Client: The target is a bacterial Pvc16 N-terminal domain-containing protein.

Target sequence: MANYRAIAATSTALAGLLRDRYPRDEFGAGLDISLYQARDFESPMQDGFSIYLFRVAVNGAMRNLTLRRSPDGRRYRPSLPLDLHYMITPWAQDSERQQRMLGWVMRLMEDTSVLSAGHLNHYMPETDTFGAQEGIEVVCDPLSLNDYLTLWDRLRRLPSSATYALRMVLIDSDVSVDDGTAVQSRRFEVHEALT

Starting nanobody: EVQLVESGGGLVKPGGSLRLSCAASGFTFSDSTMAWFRQAPGKEREFVSKIFSWGQAFYADSVKGRFTISRDNAKNSLYLQMNSLRAEDTAVYYCARLELPGKDSEKIWGQGTLVTVSS

Here is the predicted structure of the unmutated complex.
């Protein structure tokens, strides 16, 4: 089950999707697909896609999620719902190639409106990183002009990029509410000793 | 018709090595995610390793560092190099093609090849 690792797992799965789906006959077999930090834009890749997670937001409308029941029947505190905001940037030495790559990735993301748990787990080391009922909505989420110009200025060599929100990424809690049953058992033992 | 044929199993002492092979036919091997699973007697089939069409590989924690998955797209063949074998590696090993999600019925399995690790 995804815990605090869910953010990294979502990013890894998104990179896996791009690696699996890009047309090799169009772009060649050697595209670099990498997760970027801001500093990576100082020395960017030459040919491929960067995936930059630039914002993580708590989904406040879903704060009252129910207790999570694990397969063993234990109940856990509610998951933390997140929206992850990615900028996907195609890099190429030729502007026409870069724009074809941009068109392709934007088409892929539009055709991929929901990532099911099975889609996500396919690209993960573990086969059950995401629970079977989890799904992540993929939404085109363009930056405002001011936010775009801010990123452009700060990242200095930013080619045309597309931005997406991946909604309802869940961080599961490891805190079980059924621990109260075990505490009640210890309390009975202590109570008997005092009485 | 999709077919997967495993070979290379056998009896080996602890600490030994084996190389398993899987010959694939009836589908575009170079586009497929391929995997190895294993099933010990009386146990459920468990994941061992997978390899994507682009060559990236993942391993179960129990075999990481000892097993290496590889593929040869020109020969439509999948391999598992097993080193430092232990008694708990004793199982029937299955080659599989993994599909993106839909029904699990789209996994195709071979008949398997038996690996026995004993003194």

Consultant: All the structures and binding effects discussed here are predicted by computation rather than measured in a laboratory.

Client: The first round is K50H/F58I/E99L, numbering each chain sequentially. The binder's Lys50 hydrogen-bonds to the target backbone at Asn121, His122 and Met124, Phe58 rests on target Met124 and Pro125, and Glu99 grazes target His122. How would you describe the impact on binding?

Consultant: Strongly negative, most likely. No reliable binding pose emerges, and the blame cannot be assigned to one substitution. The starting design stays.

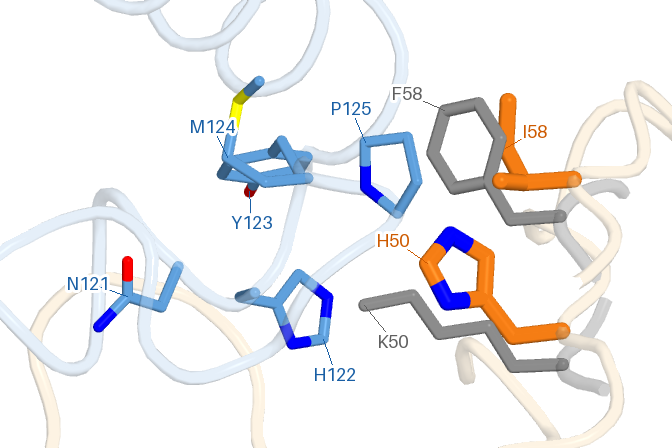
K50H and F58I near target Asn121 to Pro125, with old side chains in gray, new ones in orange and target residues in blue. Each close-up shows one of several predicted models, with close polar atoms joined by dashes; the description keeps to bonds found in a majority of the models.

Client: In CDR3, Leu98 only brushes target His122. How does L98Y alter the interaction?

Consultant: The predicted interaction is enhanced, so L98Y is carried forward. Tyr98 lies against target His122, and the pose shifts, costing binder Trp54, Leu100 and Pro101 some packing. Closer contact between the rings may outweigh those losses.

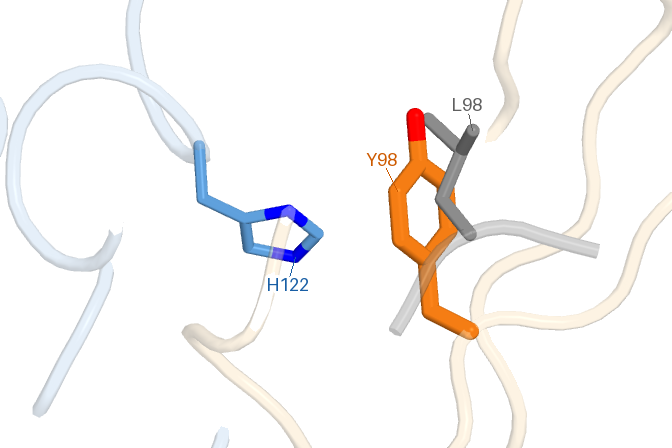
L98Y beside target His122.

Client: In CDR2, Phe58 now covers target Tyr123, Met124 and Pro125. How do you rate F58Y?

Consultant: Neutral in the predictions, so Phe58 stays. Tyrosine still covers target Met124 and Pro125 and hydrogen-bonds to the backbone of Tyr123. That bond may only repay the cost of taking the hydroxyl out of water.

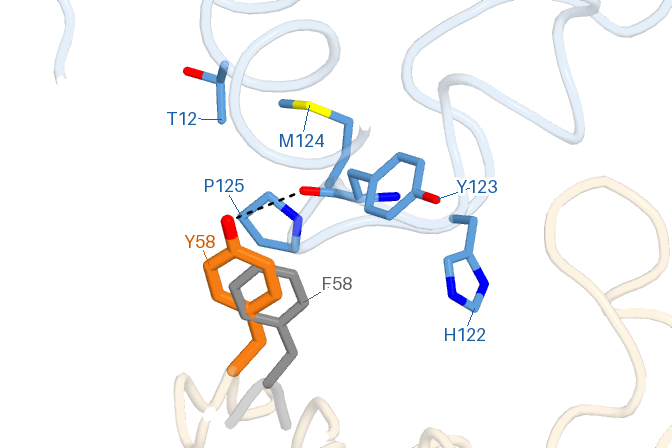
F58Y with target Tyr123, Met124 and Pro125.

Client: Binder Tyr98 sits against target His122. Relative to the best design so far, would Y98F raise or lower binding?

Consultant: It is expected to lower it sharply, leaving no dependable pose, so Tyr98 is kept. Only the hydroxyl is removed, which suggests that it matters, although the contact with His122 does not explain why.

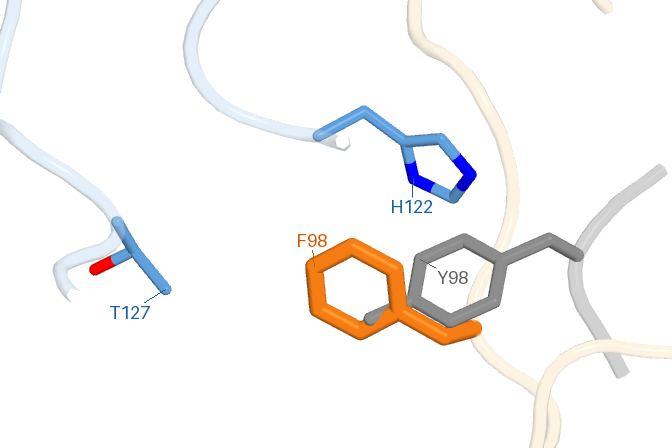
Y98F with target His122 and Thr127.

Client: Binder Trp54 lies on target Arg19, Asp20 and Tyr123, Phe58 covers target Tyr123 to Pro125, and Gly102 skims target Gly118, His119 and His122. What is the effect of W54S/F58Y/G102Y?

Consultant: Negative. The predicted loss is large, with no convincing pose, and the set is dropped. Since F58Y alone is neutral, I suspect the removal of tryptophan's broad ring, the added bulk at position 102, or both.

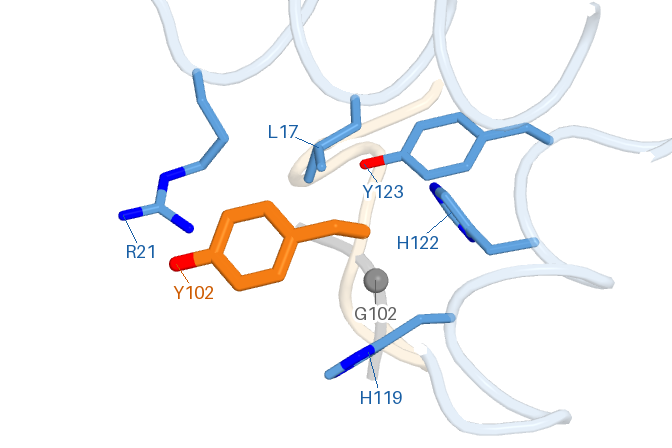
G102Y near target His119, His122 and Tyr123.

Client: Ser53 in CDR2 hardly reaches target Asp20 and Arg24. True or false: S53K weakens binding.

Consultant: False, it is predicted to strengthen it, giving the best design so far. Lys53 lies against target Asp20, forms a salt bridge with it and hydrogen-bonds to its backbone. Those gains apparently outweigh any repulsion from the target's nearby Arg24.

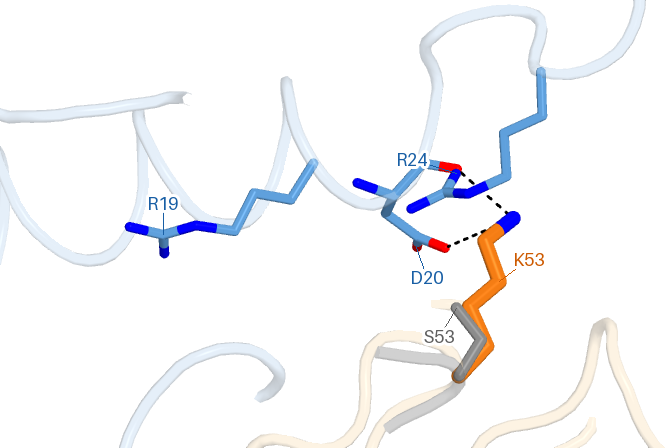
S53K with target Arg19, Asp20 and Arg24.

Client: Thr33 in CDR1 leans on target His122. What impact would T33H have?

Consultant: A negative one, by prediction, so Thr33 remains. His33 instead contacts and hydrogen-bonds to target Asp20. Binder Tyr98 and Leu100 gain contacts with target His122, while binder Pro101 and Asp104 lose theirs. The smaller threonine may fit better beside that histidine.

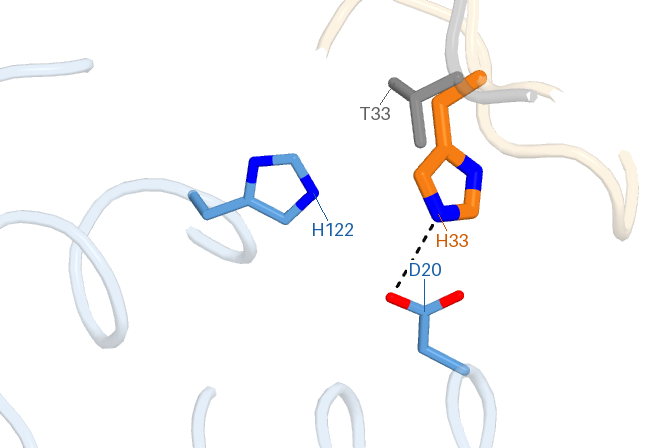
T33H with target Asp20 and His122.

Client: Binder Phe52 touches target His122 and Tyr123, Lys53 pairs with target Asp20, and Trp54 spans target Gly16, Arg19, Asp20 and Tyr123. How does F52I/K53H/W54R alter the interaction?

Consultant: The modelled interaction is greatly diminished, and none of these is kept. With no trustworthy pose, I can only infer that giving up the large aromatic surfaces and the lysine together removes too much of CDR2's grip.

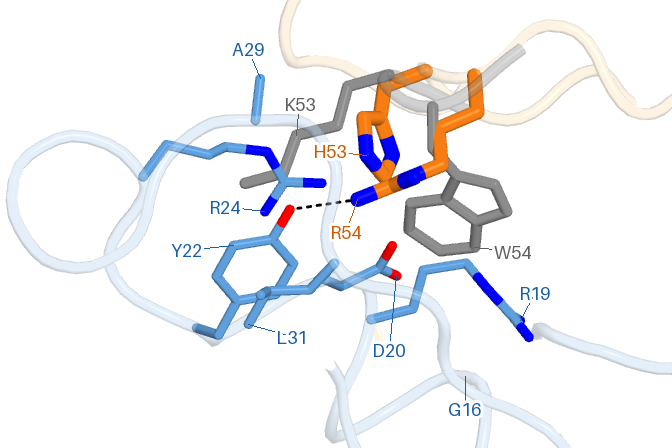
W54R and K53H near target Gly16, Arg19, Asp20 and Arg24.

Client: Binder Phe58 currently rests on target Met124 and Pro125. How would you rate F58M?

Consultant: Most likely neutral, so it is not adopted. Met58 fits against target Tyr123, Met124 and Pro125, and the binder's framework Phe47 also reaches Pro125. This patch seems to accept a flexible hydrophobic chain as readily as a ring.

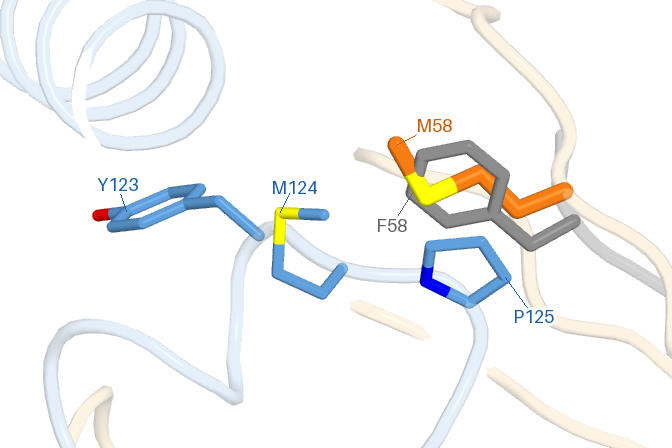
F58M with target Tyr123, Met124 and Pro125.

Client: Gln56 in CDR2 makes only glancing contact with target Arg19. Would Q56A raise or lower binding?

Consultant: Lower it, according to the prediction, so Gln56 stays. Ala56 has no persistent contact with the target, but losing so faint a touch does not readily explain the drop.

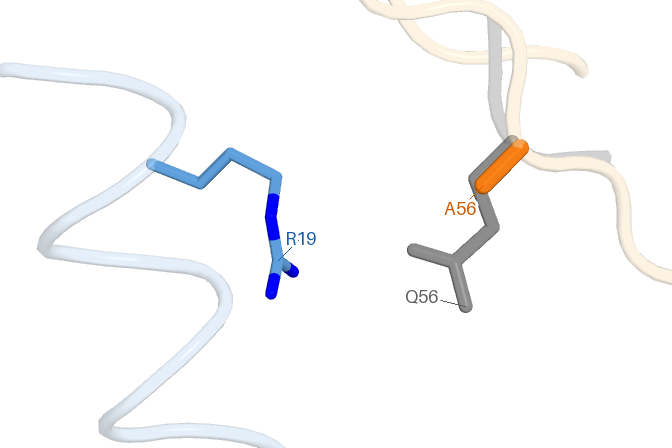
Q56A near target Arg19.

Client: Pro101 in CDR3 presses on target His122. What does P101T do for binding?

Consultant: Positive, as computed, and it joins the best design so far. Thr101 only grazes target His119, but binder Leu100 gains packing against His119 and His122, and the binder's Gly102 backbone hydrogen-bonds to His119. Binder Asp104 loses its hold on His122. Replacing the rigid proline may let the loop settle more favorably.

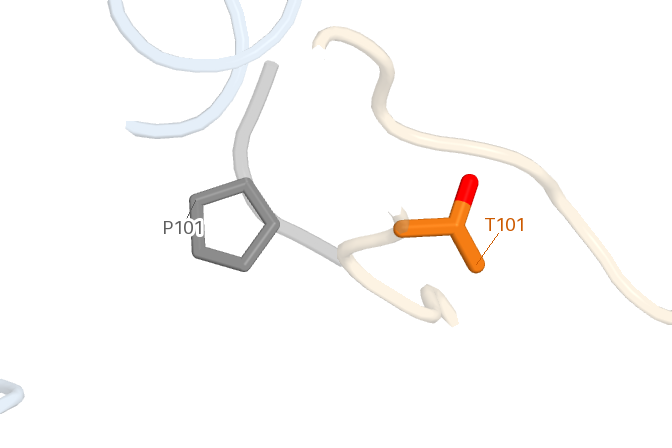
P101T, with the old binder laid onto the new pose.

Client: Ser105 in CDR3 touches and hydrogen-bonds to target His122. True or false: S105E makes a weaker binder.

Consultant: False; predicted binding barely shifts, and this round leaves Ser105 in place. Glutamate keeps both interactions and reaches target Gly118, while binder Lys103 loses contact with target Ser116. The changes may cancel out.

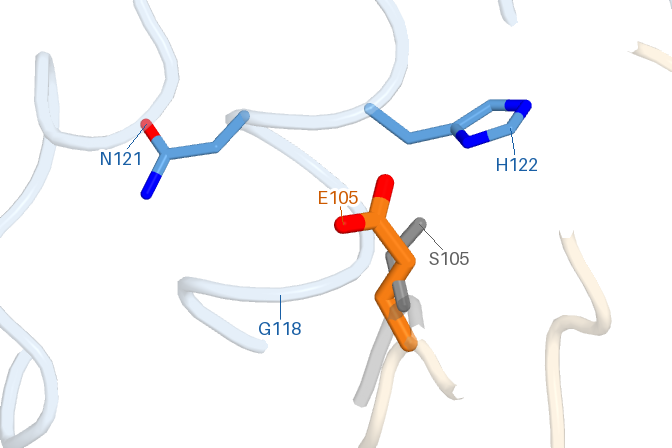
S105E with target Gly118, Asn121 and His122.

Client: Binder Thr101 just brushes target His119. How would you describe the impact of T101S?

Consultant: Negative in the predictions, so threonine is retained. Serine brushes His119 too, so the contacts offer no explanation. Threonine's branched side chain might help shape the loop.

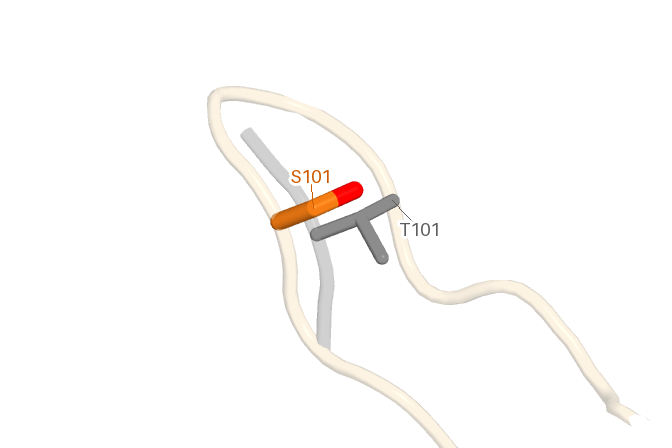
T101S in the binder.

Client: Binder Tyr98 now lies against target His122 and Glu126, hydrogen-bonding to the latter. How does Y98H change the interaction?

Consultant: It is predicted to be much diminished, so Tyr98 stays. His98 touches and hydrogen-bonds to target His122 but loses Glu126. Binder Lys103 and Ser105 also lose contacts. Since leucine and phenylalanine trail tyrosine too, the position may need both the ring and the hydroxyl at its tip.

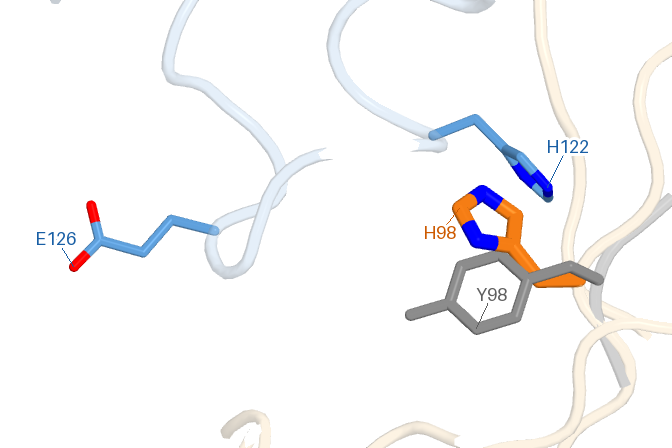
Y98H with target His122 and Glu126.

Client: Binder Lys53 forms its salt bridge with target Asp20, the Gly102 backbone bonds to target His119, and Ser105 bonds to target His122. How do you rate K53R/G102P/S105E?

Consultant: Beneficial, by prediction, and all three are carried forward. Arg53 trades the salt bridge for hydrogen bonds to the target backbone at Arg19, Asp20 and Tyr22. It lies along target Asp20 and Arg24, and its own backbone bonds to Arg24 despite their like charges. Pro102 loses the backbone bond and skims target Val114 and His119, while Glu105 holds target His122 and adds Gly118.

Elsewhere, binder Phe58, Leu100 and Asp104 gain contacts, and Thr33, Lys50 and Trp54 lose some. Arginine's ability to donate several hydrogen bonds may help, but this round does not isolate it.

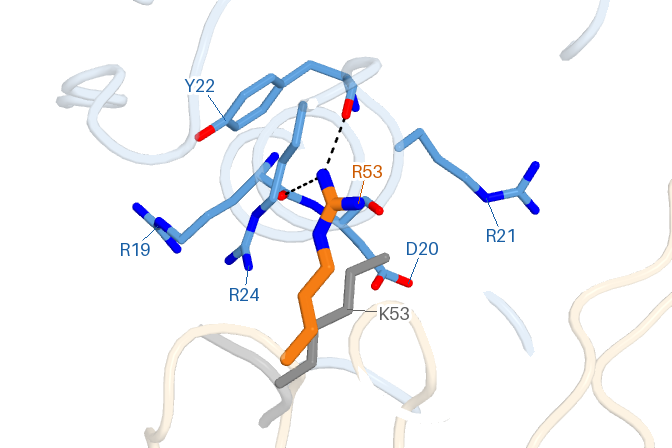
K53R with target Arg19, Asp20, Tyr22 and Arg24.

Client: Binder Arg53 holds that network, Phe58 covers target Tyr123 to Pro125, and Asp104 hydrogen-bonds to target Ser116. Would R53S/F58Y/D104E raise or lower binding?

Consultant: It is expected to lower it greatly, so the set is discarded. Ser53 scarcely reaches target Asp20 and Arg24, and Glu104 loses the bond to target Ser116. New hydrogen bonds from binder Tyr58, Lys50 and Lys103 do not compensate. Losing the arginine network is a plausible cause, though D104E may contribute.

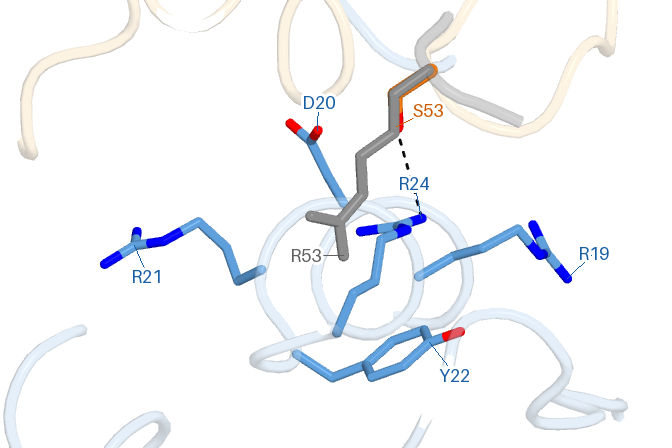
R53S with target Arg19, Asp20, Tyr22 and Arg24.

Client: Which design comes out best overall?

Consultant: The one carrying S53R/L98Y/P101T/G102P/S105E relative to the start. Its predicted binding is far better, and its interface is modelled with confidence.

Its sequence: EVQLVESGGGLVKPGGSLRLSCAASGFTFSDSTMAWFRQAPGKEREFVSKIFRWGQAFYADSVKGRFTISRDNAKNSLYLQMNSLRAEDTAVYYCARYELTPKDEEKIWGQGTLVTVSS

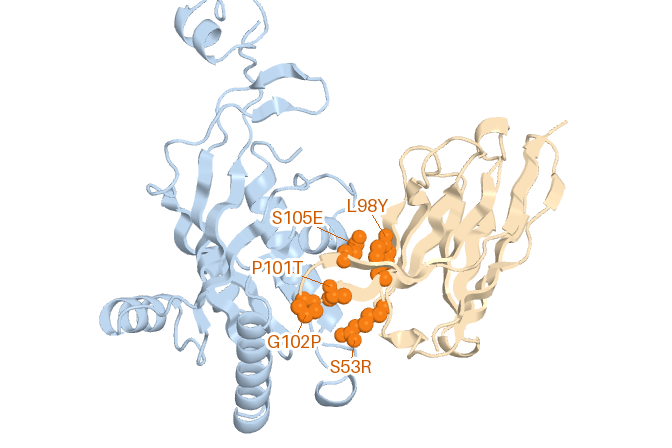
The final complex, with the target in pale blue, the binder in pale orange and side chains that differ from the start as orange spheres.

Client: What does this target want from a binder?

Consultant: The predictions favor surrounding target His122 and Tyr123, using binder Thr33, Phe52, Tyr98 and Leu100 for packing and Lys50 for a hydrogen bond to the target backbone. At the target helix bearing Arg19 and Asp20, they favor a long, positive hydrogen-bond donor at binder position 53, beside the broad ring of Trp54. Threonine is preferred at binder position 101, near target His119. There is more freedom at binder position 58, where phenylalanine, tyrosine or methionine can cover target Met124 and Pro125, and at 105, where serine or glutamate can bond to His122.

The predictions argue against replacing the binder's Tyr98, even with another ring, putting histidine at 33, or trimming Gln56 to alanine or Thr101 to serine. They also disfavor every combination that replaces Lys50, Phe52 or Trp54, although the separate contributions of those binder residues remain unresolved.